# A nanobody against a Planctomycetaceae ABC transporter

The most distinctive residue at this site is an aspartate, set in a loop just past the end of a strand, where it offers a partner both a carboxylate and backbone atoms. It belongs to an ABC transporter ATP-binding/permease protein from Planctomycetaceae, and the chain shown may be a single domain of it. All the structures and binding effects described here are computed, and none has been measured.

Target: MKIHLISDHPDLPDIEVSVDELPVVLGRSNGCDLRILDPMLSRQQCELTFHNNAVRVRDLESTNGTIVNSAQVNEAPLYPGDIITIGMANYVVSYYDDERQEDFEESYFSENSI

Starting nanobody: QVQLQESGGGLVQPGGSLRLSCAASGSIFNIVVMGWYRQTPGNQRELVATIFITGNIYYADSLKGRFTISRENAENTVYLQMNSLKPEDTAIYYCKYRIIDRYGPLYEYWGQGTQVTVSS

Co-folded model of the target and the binder:
Amino acid sequence: MKIHLISDHPDLPDIEVSVDELPVVLGRSNGCDLRILDPMLSRQQCELTFHNNAVRVRDLESTNGTIVNSAQVNEAPLYPGDIITIGMANYVVSYYDDERQEDFEESYFSENSI
Amino acid sequence: QVQLQESGGGLVQPGGSLRLSCAASGSIFNIVVMGWYRQTPGNQRELVATIFITGNIYYADSLKGRFTISRENAENTVYLQMNSLKPEDTAIYYCKYRIIDRYGPLYEYWGQGTQVTVSS
């Protein structure tokens, strides 16, 4: 299973991480597991963990905070459709499994049938 | 199942205006992105504009501010206001929604397309 953070900023890419690779640290610094080139992001911004059967975000004493659904958090679970604000971007939370690729294709054909 | 239906296309003279609409129906959990694309024969669909659930809007550079994307949250509807139309804007215009399913996956849905023709 992978968590997919969908960026709403044109200059910042989406973030994709396998749950098996957690915990990971997100931040501006070269020392982070996932480096994000966002000038408003802290050097060590937050950590993604897997705990209590959920992916969770934990703020790492960031300068501007880690915001989930308009609330600044120390730690929070991430559910589908949640919005994380870090740095200058918002990220919408989604999940997928590599085995769900076929389900994605079937969903594309749910538009107006001809 | 989610279905998208475009409307508002047609024939217009150069310099004219059209307003495209796209309405979504079906089992809709979280619409993340709504967008407009266009396609001319023999070419791939190209991005026109997108609007995110967060309110952020992006336009393709080639449009030079002639088009405006907007949304109606209560109706799951996106609009494209097209002003100062030129013959090179002639294309089939498609709406596209990216929707997160309640179980987590992101899906993309396309409408049928609506023809816009700007006559010389």
């Amino acid at each position: 299973m992978k968590i997919h953070l969908i960026s709403d900023h044109p200059d910042l890419p989406d973030i994709e991480v396998s749950v098996d690779e957690l915990p990971v640290v997100l931040g501006r610094s070269n020392g982070c597991d996932l480096r994000i080139l966002d000038p408003m992001l802290s050097r060590q911004q937050c950590e993604l963990t897997f705990h209590n059967n959920a992916v969770r975000v934990r703020d790492l004493e960031s300068t501007n905070g880690t915001i989930v659904n308009s609330a600044q958090v120390n730690e929070a679970p991430l559910y589908p459709g949640d919005i994380i604000t870090i740095g200058m971007a918002n990220y919408v939370v989604s999940y997928y499994d590599d085995e769900r690729q076929e389900d994605f294709e079937e969903s594309y054909f749910s538009e107006n049938s001809i | 199942q989610v279905q998208l239906q475009e409307s508002g296309g047609g024939l217009v003279q150069p310099g004219g205006s059209l307003r495209l609409s796209c309405a979504a129906s079906g089992s809709i959990f979280n619409i993340v992105v709504m967008g407009w694309y266009r396609q001319t024969p023999g070419n791939q669909r190209e991005l026109v504009a997108t609007i995110f659930i967060t309110g952020n809007i992006y336009y393709a550079d080639s449009l030079k501010g002639r088009f405006t994307i907007s949304r109606e949250n209560a109706e799951n509807t996106v609009y494209l206001q097209m002003n100062s139309l030129k013959p090179e804007d002639t294309a089939i215009y498609y709406c596209k929604y990216r929707i997160i399913d309640r179980y987590g996956p992101l899906y993309e849905y396309w409408g049928q397309g609506t023809q816009v023709t700007v006559s010389s």

Numbering runs sequentially along each chain, with no antibody scheme. That aspartate is target Asp8, and the binder's CDR2 gathers around it: Phe52 packs against it, while Thr54, Asn56 and Tyr58 make hydrogen bonds. Val32 of CDR1 rests on target Ile6 and Val92. CDR3 reaches along the neighbouring strands toward a helix carrying target Arg100. Each candidate is made from the best design so far, the parent sequence, and compared with it.

## G104L

In a word, the prediction for G104L is worse. Gly104, in CDR3, makes a backbone-to-backbone hydrogen bond with target Tyr95. Leucine loses this bond and only grazes target Tyr95, Tyr96, Gln101 and Phe104. As the pose shifts, binder Pro105 gains target Tyr96, but Thr54 leaves target Asn90. The added bulk seems to disturb the fit while finding little to pack against.

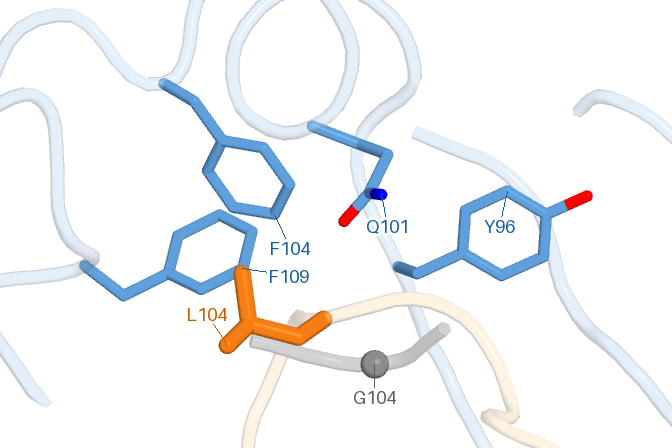
G104L near target Tyr96, Gln101 and Phe104, with the old binder laid onto the new pose, the old side chain gray, the new one orange and target residues blue. Only one of the repeated predictions is pictured each time, with dashes for its possible hydrogen bonds; the text goes by what most predictions agree on, which may be fewer bonds.

## N30I and Y58F

Predicted engagement of the target strengthens with N30I and Y58F. In CDR1, Asn30 hardly reaches target Pro80 and Gly81, whereas isoleucine packs on Gly81. In CDR2, Phe58 keeps the tyrosine's contact with target Pro10 but gives up its packing on Asp8 and its hydrogen bond to that backbone. The pose shifts, and binder Phe52 adds target Ser7. Better nonpolar packing may outweigh the lost bond, though I can't divide the credit. Both swaps enter the parent sequence.

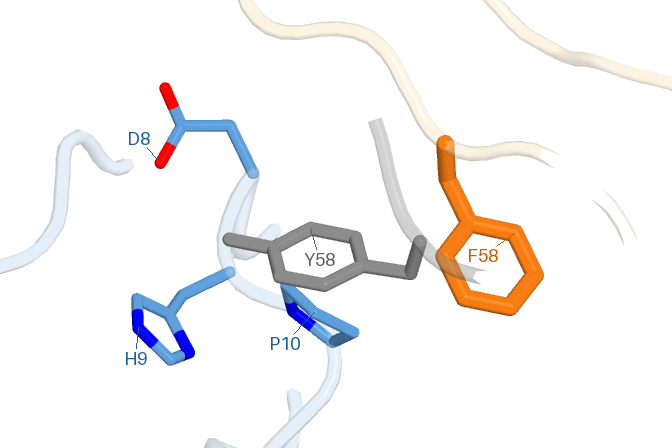
Y58F beside target Asp8, His9 and Pro10.

## F58L and Y107W

The candidate with F58L and Y107W is predicted to associate about as readily as the parent sequence. Leu58 makes only glancing contact with target Pro10, where the ring packed. In CDR3, Tyr107 just brushes target Arg100, and tryptophan finds no steady partner. Binder Leu106 picks up target Phe104, perhaps offsetting these small losses. Neither swap is kept.

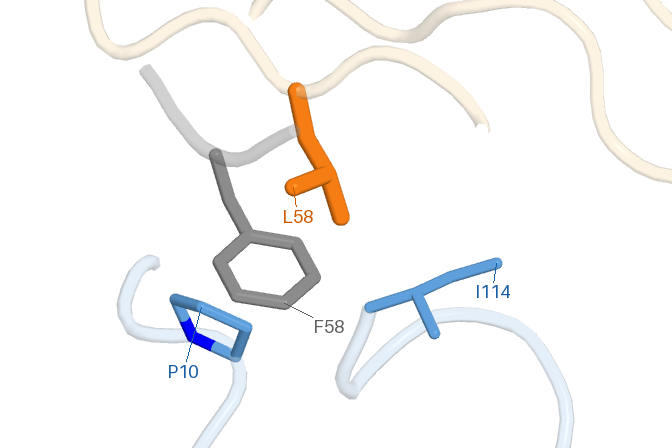
F58L with target Pro10 and Ile114.

## F52I

F52I appears severely detrimental to predicted binding. Phe52 lies against target Ser7 and Asp8, and with isoleucine there the complex has no reliable pose, so there are no new contacts to read. Hydrophobicity alone is evidently insufficient, and I suspect a short, branched side chain cannot cover what the flat ring does.

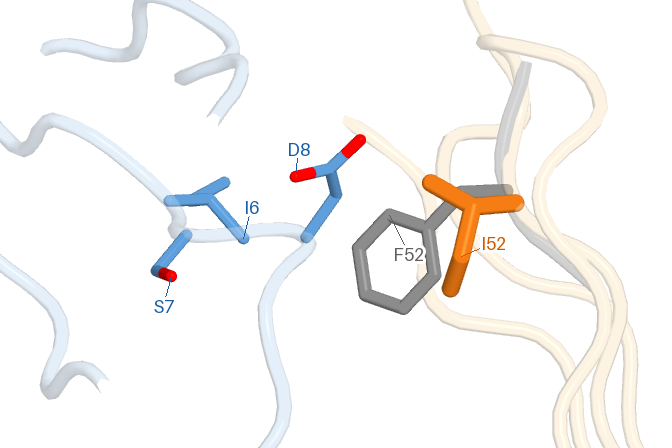
F52I with target Ile6, Ser7 and Asp8.

## F58I and G104W

My one-word summary of the prediction for F58I with G104W is worse. Ile58 still packs on target Pro10. Trp104 loses the glycine's backbone bond to target Tyr95 and lies on target Pro80, which binder Ile100 also meets in the shifted pose. The earlier leucine result makes me suspect the hydrophobic bulk at 104, but this pair doesn't isolate it.

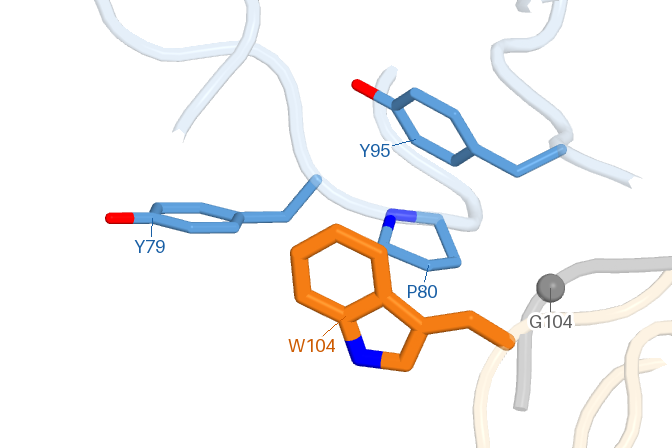
G104W among target Tyr79, Pro80 and Tyr95.

## F52L

Modelled engagement falls sharply with F52L. The ring's packing on target Ser7 and Asp8 again gives way to a complex that cannot be placed with confidence. Leucine branches farther from the backbone than isoleucine does, so the shared outcome points to the missing ring more than to the position of the branch.

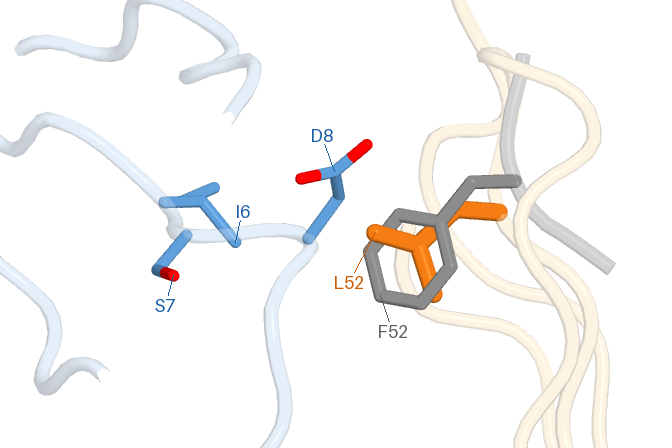
F52L with target Ile6, Ser7 and Asp8.

## I30T and F52H

With I30T and F52H, the nanobody is expected to associate less readily than the parent sequence. Thr30 barely reaches target Gly81, where isoleucine packed. His52 holds on to target Asp8 but loses Ser7, and the pose shifts. A smaller, polar ring seems to preserve part of phenylalanine's role, although either swap could account for the decline.

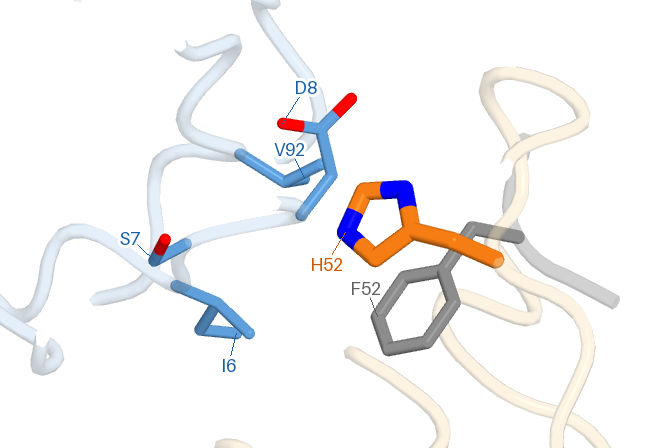
F52H near target Ile6, Ser7, Asp8 and Val92.

## F52W

F52W looks beneficial to predicted binding. Tryptophan retains the contacts with target Ser7 and Asp8 and extends to Ile6, spanning the end of the strand and the start of the loop. This swap comes alone, so the gain is its own, and the broader aromatic face is the likely reason. Trp52 joins Ile30 and Phe58 in the parent sequence.

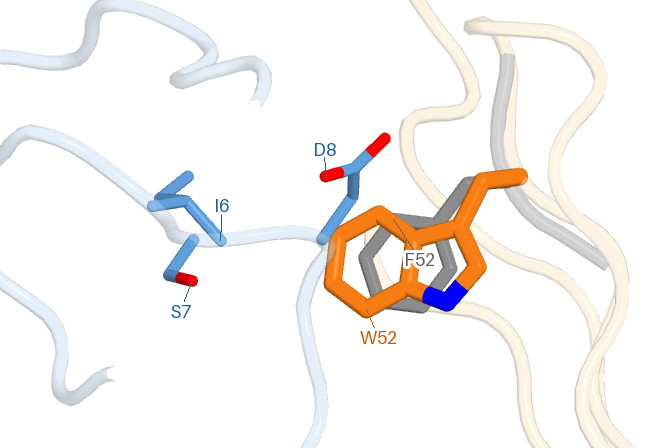
F52W against target Ile6, Ser7 and Asp8.

## I100T

For I100T, the computed verdict is worse. Binder Ile100, in CDR3, packs on target Ser94, and threonine scarcely touches it. The pose shifts and binder Phe29 gains target Pro80, without making up the difference. Threonine keeps the branched shape but is smaller and more polar, which suggests that this spot needs nonpolar volume.

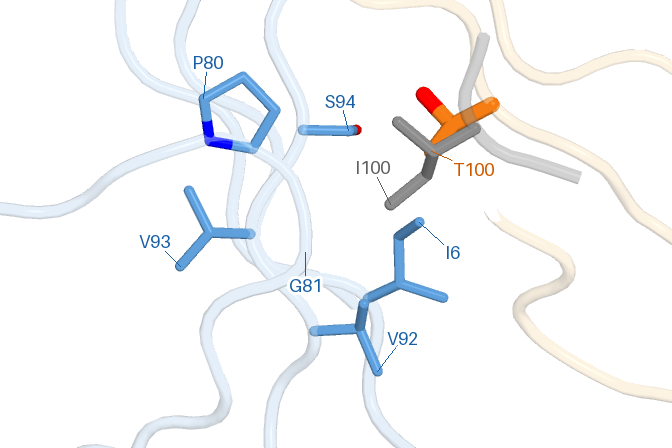
I100T near target Ile6, Pro80, Val92 and Ser94.

## V32H and F58D

Predicted engagement drops steeply with V32H and F58D. His32 packs on target Ile6 and Val92 as valine does, while Asp58 loses target Pro10 and has no stable contact. In the shifted pose, binder Asn56 trades its bond to target Asp8 for one to that residue's backbone. Binder Ile100 moves from target Ser94 to Pro80, and Leu106 comes off target Ile6. A carboxylate near Asp8 could be repelled, and histidine may suit a hydrophobic patch poorly, but the two effects can't be separated.

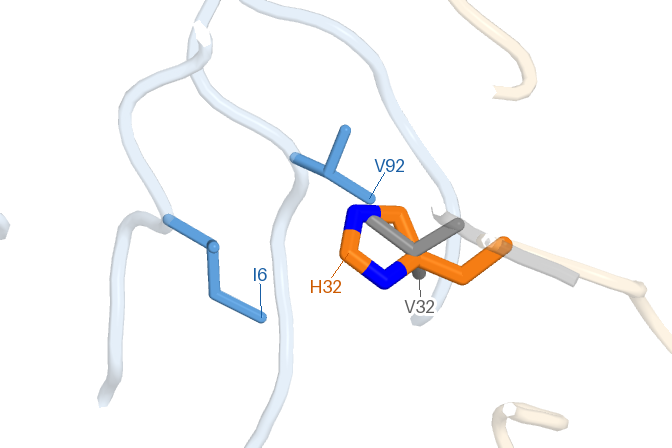
V32H with target Ile6 and Val92.

## W52K and P105L

The W52K and P105L candidate is predicted to associate far less readily than the parent sequence, and it yields no dependable pose. Trp52 had covered target Ile6, Ser7 and Asp8, while Pro105 in CDR3 only skimmed target Tyr95 and Arg100. Lysine might seem a natural partner for Asp8, yet the result matches the other non-aromatic swaps at 52. Losing the proline's constraint on the loop may also contribute.

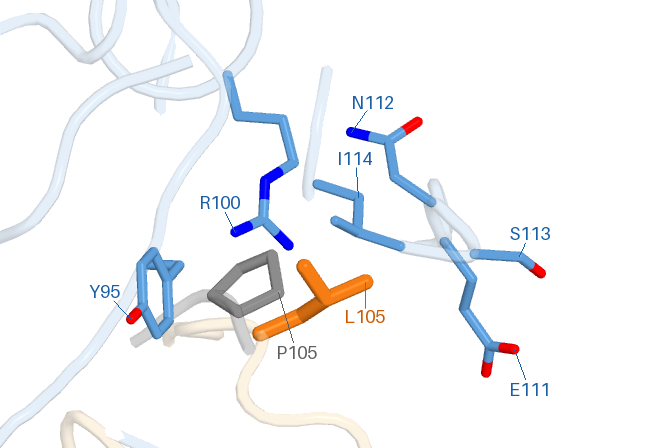
P105L with target Tyr95, Arg100 and the stretch from Glu111 to Ile114.

## L106N

L106N appears detrimental to computed binding. Leu106, in CDR3, packs on target Ile6, and asparagine exchanges that for a hydrogen bond to target Ser94. Binder Phe29 gains target Pro80, and Arg98 moves onto Ile6. An amide must shed water to make its bond, so the exchange probably repays less than the leucine's hydrophobic contact.

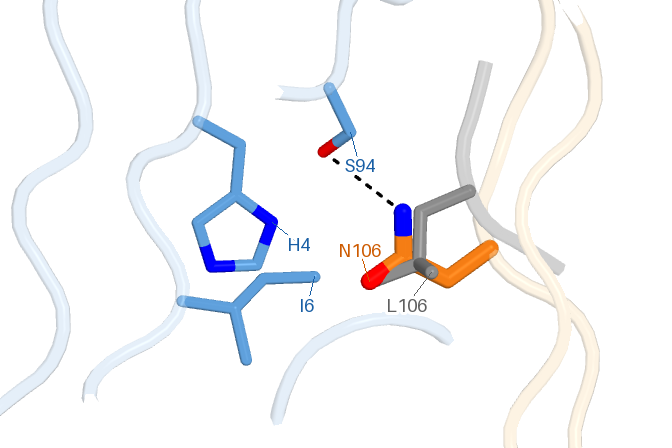
L106N beside target His4, Ile6 and Ser94.

## I53S

In a word, I53S is predicted to be neutral. Ile53, in CDR2, makes only marginal contact with target Ile83 and Val92, and the same holds for serine. A new backbone hydrogen bond from binder Gly104 to target Ser94 brings no clear advantage. This side chain seems to carry little load, and the parent sequence keeps isoleucine.

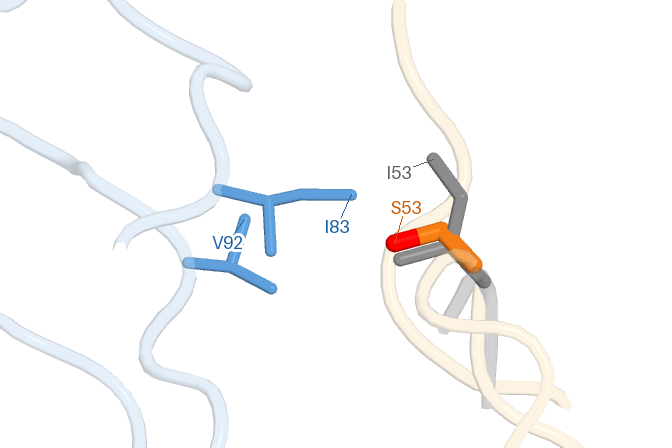
I53S near target Ile83 and Val92.

## P105D and Y107R

Modelled engagement wanes with P105D and Y107R. Pro105's light contact with target Tyr95 and Arg100 becomes an equally light one between aspartate and target Tyr95, Tyr96 and Asp97. Tyr107, which in this parent sequence hydrogen-bonds to target Arg100, gives way to an arginine that just reaches target Gln101. The pose shifts, and binder Phe58 gains target Asp8. Neither new charge finds a salt bridge, and placing an aspartate near Asp97 may be costly.

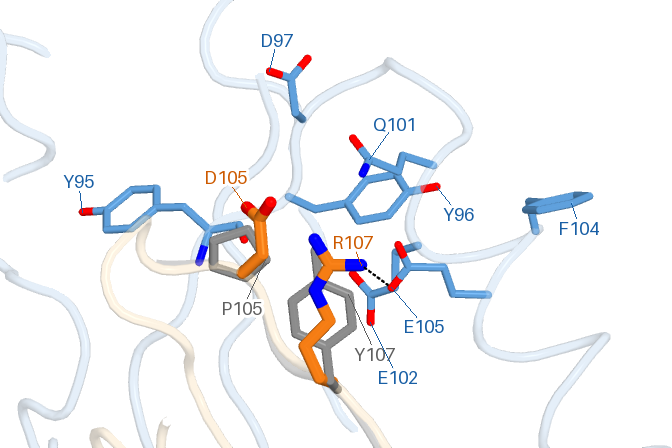
P105D and Y107R near target Tyr95, Tyr96, Asp97 and Gln101.

## V32I and Y107L

With V32I and Y107L, association is expected to be about as ready as before. Ile32 keeps valine's contacts with target Ile6 and Val92, while Leu107 loses the bond to target Arg100 and makes no lasting contact. The shifted pose brings binder Phe58 onto target Asp8 and Tyr103 onto target Pro80 and Tyr95. It also takes binder Ile30 off target Gly81 and Ile100 off target Ser94. Gains and losses seem to cancel, and neither swap is retained.

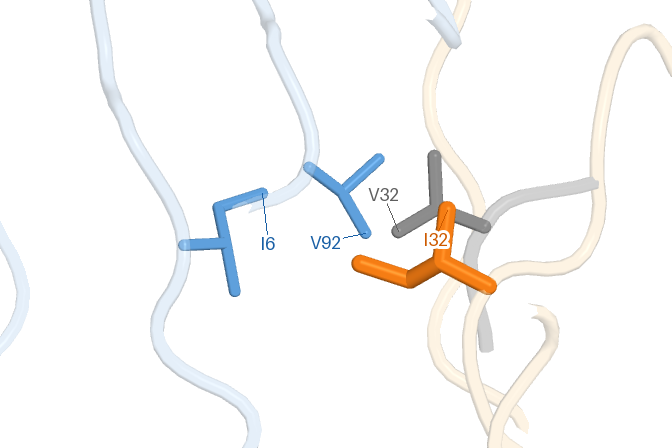
V32I with target Ile6 and Val92.

## Y107F

Y107F appears inconsequential for predicted binding. Removing the hydroxyl removes the hydrogen bond to target Arg100, and the ring has no steady contact left. The pose shifts, with binder Phe58 again gaining target Asp8. This single swap suggests that the bond is dispensable, and the parent sequence stays as it is.

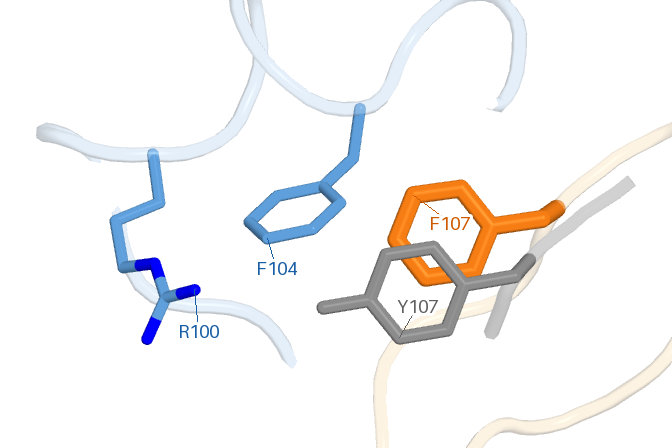
Y107F near target Arg100 and Phe104.

## G104R and Y107Q

The prediction for G104R with Y107Q comes down to one word: better. Arg104 gives up the backbone bond to target Tyr95 and packs on Gln101 in the target's helix. Gln107 loses the bond to target Arg100 and gains no regular partner. As the pose shifts, binder Phe29 and Ile30 settle on target Pro80, and Ile53 on target Val92.

Leucine and tryptophan at 104 lose the same backbone bond, so that loss alone cannot decide the outcome. A flexible side chain with a charged tip may suit this polar region better, although neither swap is tested alone. Both are carried forward.

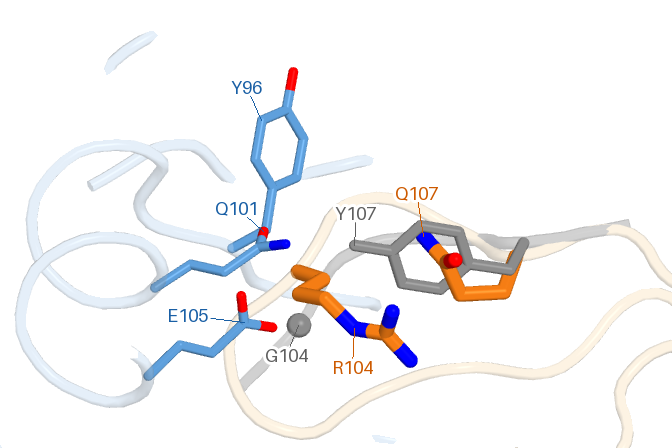
G104R and Y107Q near target Tyr96, Gln101 and Glu105, with the old binder laid onto the new pose.

## The final design

The best design overall carries N30I, F52W, Y58F, G104R and Y107Q. It is predicted to bind far better than the starting nanobody, and its interface is modelled with confidence.

Final nanobody: QVQLQESGGGLVQPGGSLRLSCAASGSIFIIVVMGWYRQTPGNQRELVATIWITGNIFYADSLKGRFTISRENAENTVYLQMNSLKPEDTAIYYCKYRIIDRYRPLQEYWGQGTQVTVSS

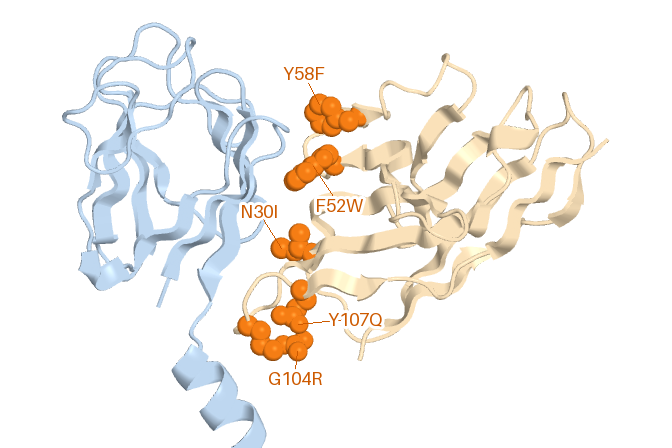
The final complex, with the target pale blue, the binder pale orange and the side chains that differ from the start as orange spheres.

## What this target wants

Above all, the predictions favor a large aromatic at binder position 52, with tryptophan best among those tried, lying across target Ile6, Ser7 and Asp8. Beside it, Thr54 and Asn56 hydrogen-bond to Asp8 throughout the start and finish, though neither is varied, and Phe58 packs on Asp8 and Pro10.

The models also favor nonpolar cover for the strands and the adjoining loop. Binder Val32, Ile100 and Leu106 converge on target Ile6 and extend to Val92, Ser94 and His4 respectively, while Phe29 and Ile30 sit on target Pro80. Polar partners lie around this patch: binder Arg98 forms a salt bridge with target Asp14, the Tyr103 backbone bonds to that of target Asp97, and Arg104 rests on target Gln101. Positions 53 and 107 appear comparatively tolerant.

The predictions argue against non-aromatic side chains at 52, small polar replacements at 100 or 106, and hydrophobic bulk at 104. Aspartate at 58 or 105, each near an aspartate of the target, is also best avoided, though that evidence comes only from paired swaps.